# A nanobody against a winged helix-turn-helix DNA-binding protein

The target is a winged helix-turn-helix DNA-binding protein from Halobacteria, or one domain of it.

Target sequence: MRPRVEWMNQTDDRILELLAESDLILTPAVIGKNLEYTRNWVSRRIGKLEDASLVEPVDSGYYRITDRGREYLSGEIDADELE

Starting nanobody, numbered sequentially along the chain: EVQLVESGGGVVQPGGSLRLSCAASGFTFSLYNMYWYRQAAGIERELIASISLLGSTNYVDSVKGRFTISRDNSENTMYLQMNSLRAEDTGLYYCARYLQPMIVEPGNKPIYFDYWGQGTLVTVSS

Every structure and binding outcome here comes from computation rather than experiment.

## The binder loops facing target Ala20 to Leu26

The first variant changes binder leucine 53 to isoleucine, leucine 99 to lysine and valine 104 to phenylalanine: predicted binding falls far below that of the starting design. Originally, Leu53 in the CDR2 loop rests against target Ala20 and Arg70, while in CDR3, Val104 meets target Leu26 and Leu99 grazes target Asp23. The variant cannot be placed reliably on the target, so its contacts are unknown.

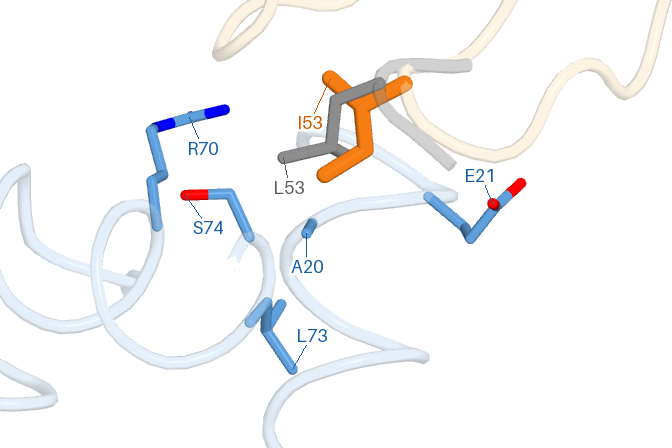
Leucine 53 to isoleucine near target Ala20 and Arg70, with the old side chain gray, the new one orange and target residues blue. The close-ups each come from a single predicted structure, whose polar contacts are dashed; only those that persist from model to model count as bonds in the text.

With asparagine 33 to methionine, leucine 99 to tyrosine and proline 101 to histidine in place, the target is predicted to be engaged far less well. Binder Asn33, in CDR1, hydrogen-bonds to target Asp23 and to the backbone of target Ala20 and Glu21. Methionine cannot donate such bonds, which may explain why no credible complex forms, although the CDR3 mutations could also contribute.

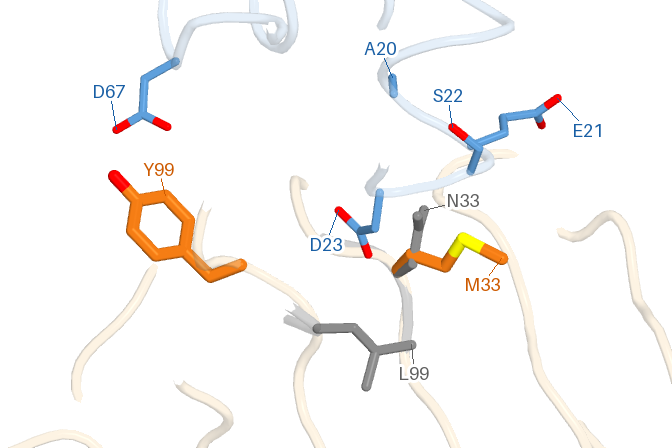
Asparagine 33 to methionine and leucine 99 to tyrosine, overlaid on the earlier pose near target Ala20 to Asp23.

For leucine 53 to isoleucine, tyrosine 98 to leucine and valine 104 to phenylalanine, the computed effect is strongly unfavorable. Binder Tyr98 only brushes target Asp23, and the other mutations recur from the first variant, again without a settled pose. Altered branching at 53 or added bulk at 104 may disturb packing, but neither is tested alone.

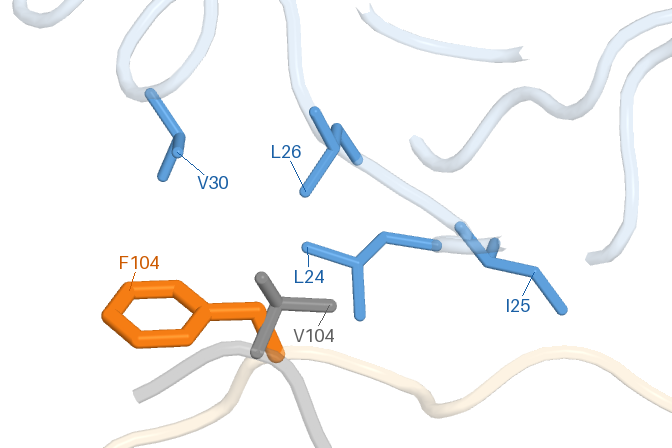
Valine 104 to phenylalanine beside target Leu24, Ile25 and Leu26.

## The target helix around Arg70

Set against the starting design, the variant with serine 30 to lysine, leucine 31 to glutamine and tyrosine 32 to aspartate is predicted to bind much more weakly. Binder Leu31 lies against target Arg70 and Glu71, with a backbone hydrogen bond to Arg70. Binder Tyr32 also covers Arg70 and hydrogen-bonds to target Asp67. No dependable pose emerges, plausibly because aspartate removes the ring and brings like charges together.

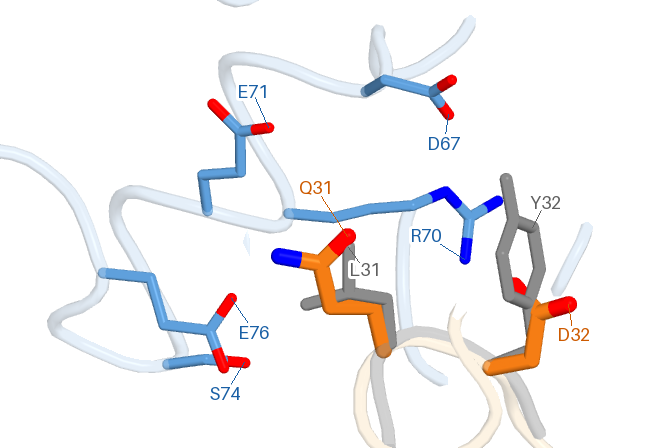
Leucine 31 to glutamine and tyrosine 32 to aspartate, overlaid on the earlier pose near target Asp67, Arg70 and Glu71.

Leucine 31 to tyrosine, tyrosine 32 to histidine and leucine 54 to tyrosine on the binder send predicted binding sharply down. These mutations alter both the CDR1 contact with target Arg70 and the CDR2 residue lying against target Glu21. The shorter histidine may not reach target Asp67, though the model is too uncertain to show this.

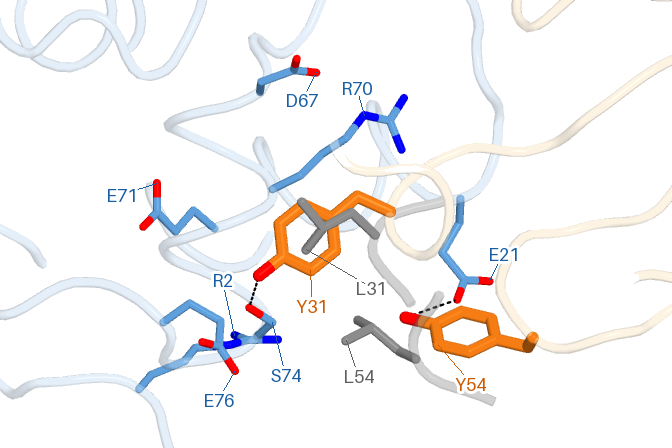
Leucine 31 to tyrosine and leucine 54 to tyrosine, with target Glu21, Arg70 and Glu71.

With leucine 53 to tryptophan, tyrosine 98 to glutamine and proline 101 to isoleucine, modelled engagement is far poorer, and the starting design remains the best design so far. Tryptophan may be too large for the space between target Ala20 and Arg70. Binder Tyr98 and Pro101 make only glancing contacts, but without a reliable pose their loss cannot be discounted.

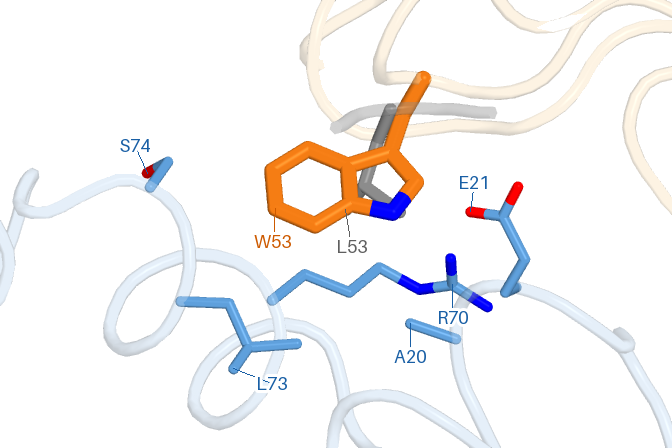
Leucine 53 to tryptophan among target Ala20, Arg70 and Leu73.

## Target Glu21, Glu71 and the strand at Ile25

Compared with the starting design, the variant with threonine 28 to lysine, serine 56 to arginine and methionine 102 to phenylalanine is predicted to bind more tightly. Binder Lys28 forms a salt bridge with target Glu71, where threonine had no lasting contact. Binder Arg56 replaces serine's hydrogen bond to target Glu21 with a salt bridge, while position 102 has no stable contact before or after. Long, positive side chains reaching acidic partners are the likely benefit, and all three mutations are carried forward.

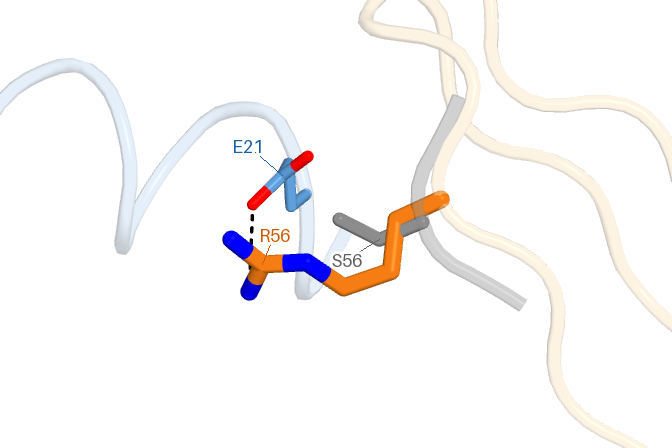
Serine 56 to arginine opposite target Glu21.

The computed effect of leucine 53 to isoleucine, proline 101 to valine and isoleucine 103 to alanine is strongly unfavorable relative to this new design. Binder Ile53 touches target Leu73 instead of Ala20 and Arg70. Meanwhile, binder Val101 gains backbone hydrogen bonds with target Asp23 and Ile25, Ala103 pairs likewise with Ile25, and Phe102 settles against target Ile25, Val58 and Tyr62. The loss at 53 may outweigh these gains, and the variant is dropped.

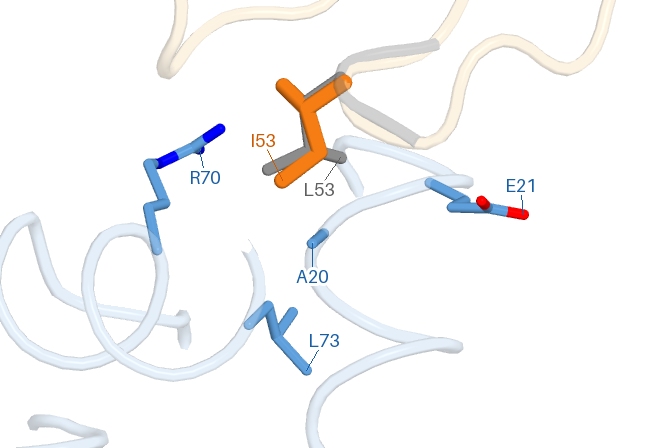
Leucine 53 to isoleucine with target Ala20, Glu21, Arg70 and Leu73.

Serine 52 to glycine, leucine 54 to lysine and tyrosine 98 to glycine on the binder take predicted binding far below the best design so far. Binder Ser52 hydrogen-bonds to target Glu21, and Leu54 lies against target Glu21 and Leu73. The variant finds no convincing placement, perhaps because the glycines remove side chains and loosen the loops while lysine replaces a nonpolar contact.

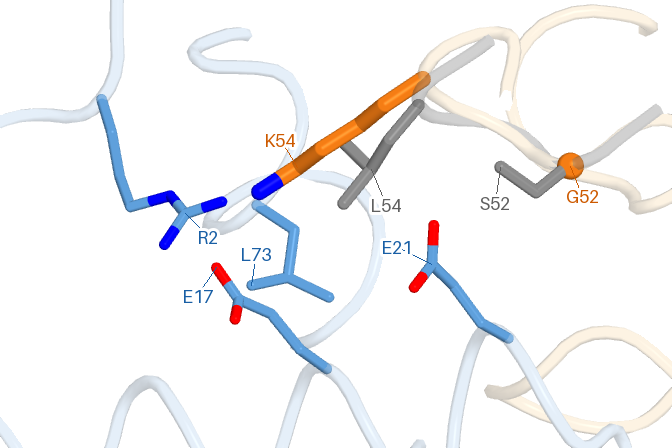
Leucine 54 to lysine and serine 52 to glycine, overlaid on the earlier pose near target Glu17, Glu21 and Leu73.

## CDR1 and the target aspartates

With leucine 31 to histidine, tyrosine 32 to asparagine and glutamine 100 to phenylalanine in place, predicted engagement is much worse. Binder His31 keeps the backbone bond to target Arg70 and touches target Asp67, but Asn32 retains none of tyrosine's contacts. Binder Phe100 finds no partner, and Tyr35 loses its hydrogen bond to target Asp23. New packing of binder Asn33 against target Glu21 apparently does not compensate.

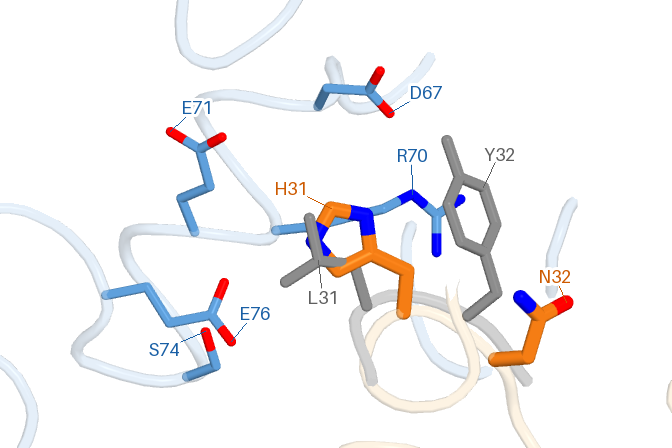
Leucine 31 to histidine and tyrosine 32 to asparagine beside target Asp67, Arg70 and Glu71.

Asparagine 33 to arginine, tyrosine 98 to arginine and glutamine 100 to glutamate have a highly unfavorable effect on computed binding. Arginine might seem suited to target Asp23, yet no trustworthy complex results. The compact amide of binder Asn33 probably fits the target backbone in a way that a long side chain cannot, although the other mutations may share responsibility.

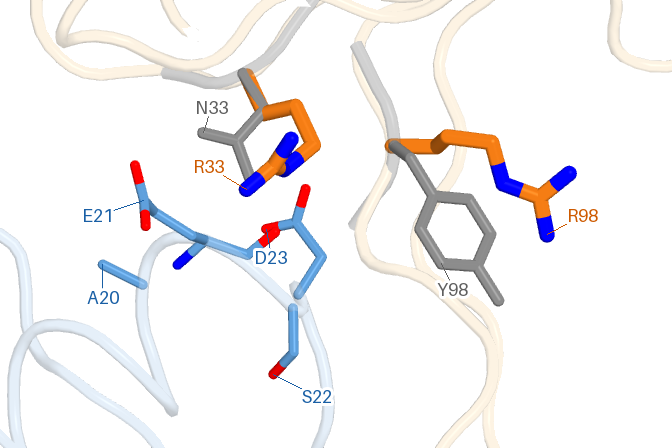
Asparagine 33 to arginine and tyrosine 98 to arginine, overlaid on the earlier pose near target Ala20 to Asp23.

Against the best design so far, the variant with asparagine 33 to lysine, arginine 56 to asparagine and tyrosine 98 to asparagine is expected to bind far more weakly. It gives up both the amide at binder position 33 and the charge that pairs with target Glu21. Either loss could matter, and the pose is too uncertain to reveal any replacement contacts.

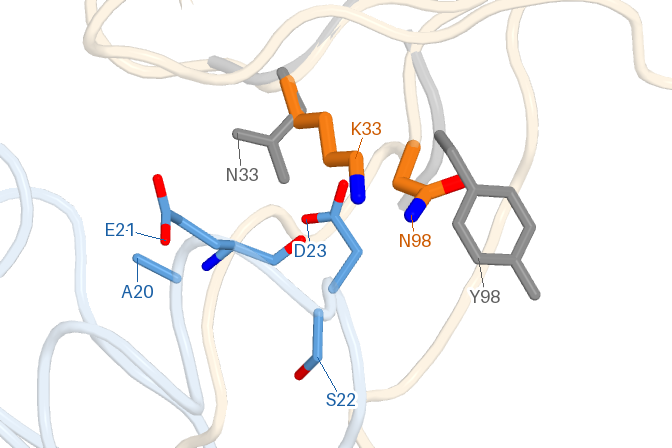
Asparagine 33 to lysine and tyrosine 98 to asparagine, overlaid on the earlier pose near target Glu21 and Asp23.

## CDR3 and target Asp23 to Leu26

Leucine 99 to lysine, proline 101 to valine and isoleucine 103 to alanine on the binder raise predicted binding above the best design so far. None of these positions had a steady contact in that design. Now Val101 forms backbone-to-backbone hydrogen bonds with target Asp23 and Ile25, Ala103 does so with Ile25, and Lys99 just grazes Asp23. Binder Gln100 also meets target Arg64 and bonds to the backbone of target Ile65, while binder Asn33 gains packing against target Glu21.

Proline lacks a backbone amide hydrogen, so replacing it plausibly lets CDR3 pair with the target strand. The same mutations at 101 and 103 fared badly alongside Ile53, which suggests that keeping Leu53, adding Lys99, or both make the difference. All three mutations are carried forward.

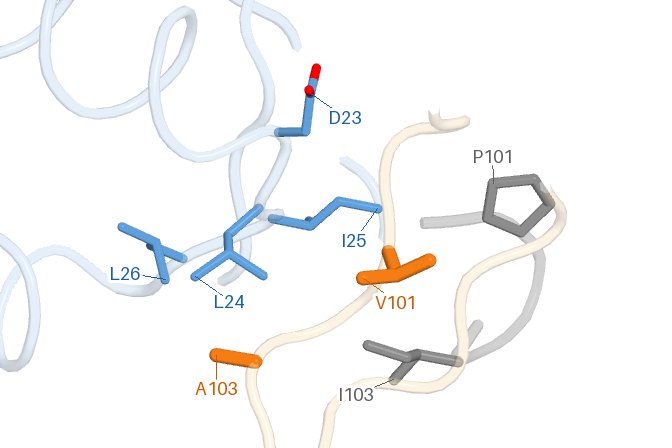
Proline 101 to valine and isoleucine 103 to alanine along target Asp23 to Leu26, with the old binder overlaid on the new pose.

## CDR1 across the target helices

With leucine 31 to arginine, tyrosine 32 to glutamate and lysine 99 to asparagine, the target is predicted to be engaged far less well than by the updated design. No clear pose is found. Repulsion is a reasonable inference, since binder Arg31 would replace packing on target Arg70 with a like charge, and binder Glu32 would face target Asp67.

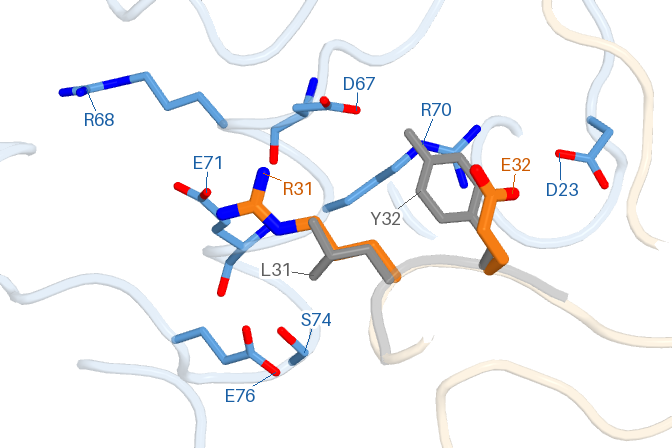
Leucine 31 to arginine and tyrosine 32 to glutamate, overlaid on the earlier pose near target Asp67, Arg70 and Glu71.

For lysine 28 to valine, leucine 31 to histidine and tyrosine 35 to asparagine, the computed effect is unfavorable. Binder Val28 loses the salt bridge to target Glu71, and Asn35 loses the hydrogen bond to target Asp23. The bonds from binder Tyr32 to target Asp67 and from binder Gln100 to target Ile65 also disappear. Binder His31 keeps hold of target Arg70 and bonds to target Glu76, and binder Leu53 gains contact with target Glu21, but these seem insufficient.

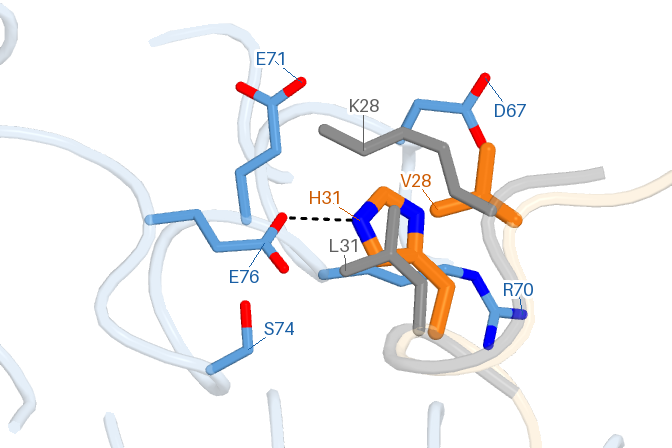
Leucine 31 to histidine and lysine 28 to valine near target Arg70, Glu71 and Glu76.

Beside the best design so far, the variant with tyrosine 32 to leucine, asparagine 33 to arginine and phenylalanine 102 to arginine is predicted to bind much more weakly. It removes the CDR1 groups that bond to target Asp67 and the Ala20 to Asp23 segment. It also puts a charge where binder Phe102 covers target Ile25, Val58 and Tyr62. Any of these could explain the lack of a well-defined complex.

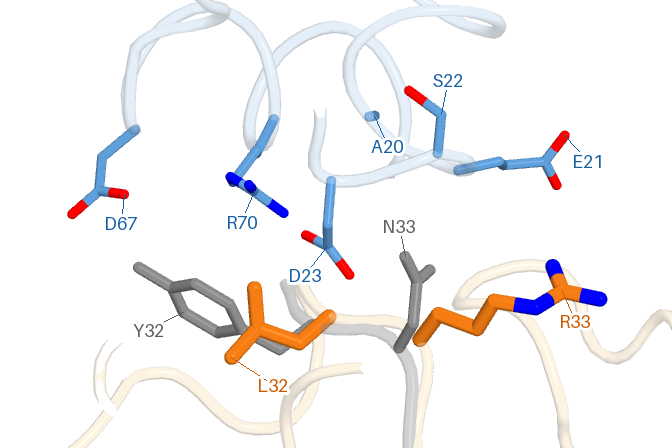
Asparagine 33 to arginine and tyrosine 32 to leucine, overlaid on the earlier pose near target Asp23, Asp67 and Arg70.

## The interface as a whole

The best design overall carries threonine 28 to lysine, serine 56 to arginine, leucine 99 to lysine, proline 101 to valine, methionine 102 to phenylalanine and isoleucine 103 to alanine. Its predicted binding is far better than that of the start, with moderate confidence in the modelled interface.

Final sequence: EVQLVESGGGVVQPGGSLRLSCAASGFKFSLYNMYWYRQAAGIERELIASISLLGRTNYVDSVKGRFTISRDNSENTMYLQMNSLRAEDTGLYYCARYKQVFAVEPGNKPIYFDYWGQGTLVTVSS

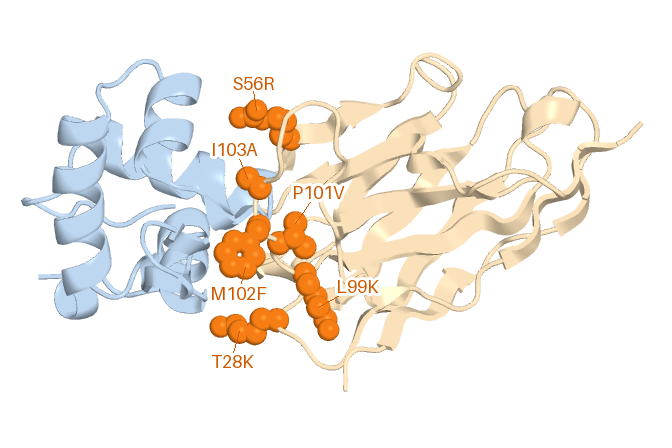
The final complex, with the target pale blue, the binder pale orange and side chains that differ from the start as orange spheres.

The predictions favor a binder that keeps nonpolar Leu31 and Leu53 against target Arg70, with the ring and hydroxyl of Tyr32 spanning target Arg70 and Asp67. Around target Glu21 and Asp23, they favor the neutral hydrogen-bonding groups of binder Asn33, Tyr35 and Ser52, with Leu54 packed alongside. Long, positive side chains at binder positions 28 and 56 suit target Glu71 and Glu21, respectively. In CDR3, the preferred arrangement pairs the backbone of Val101 and Ala103 with the target strand and lays aromatic Phe102 on the neighboring hydrophobic patch.

The predictions disfavor variants with long side chains at binder position 33, replacements for Tyr32 or Tyr98, or isoleucine or tryptophan at 53. Positive charge appears useful where it adds a salt bridge without displacing these contacts. Because the mutations always come in groups, each preference at a single position remains an inference.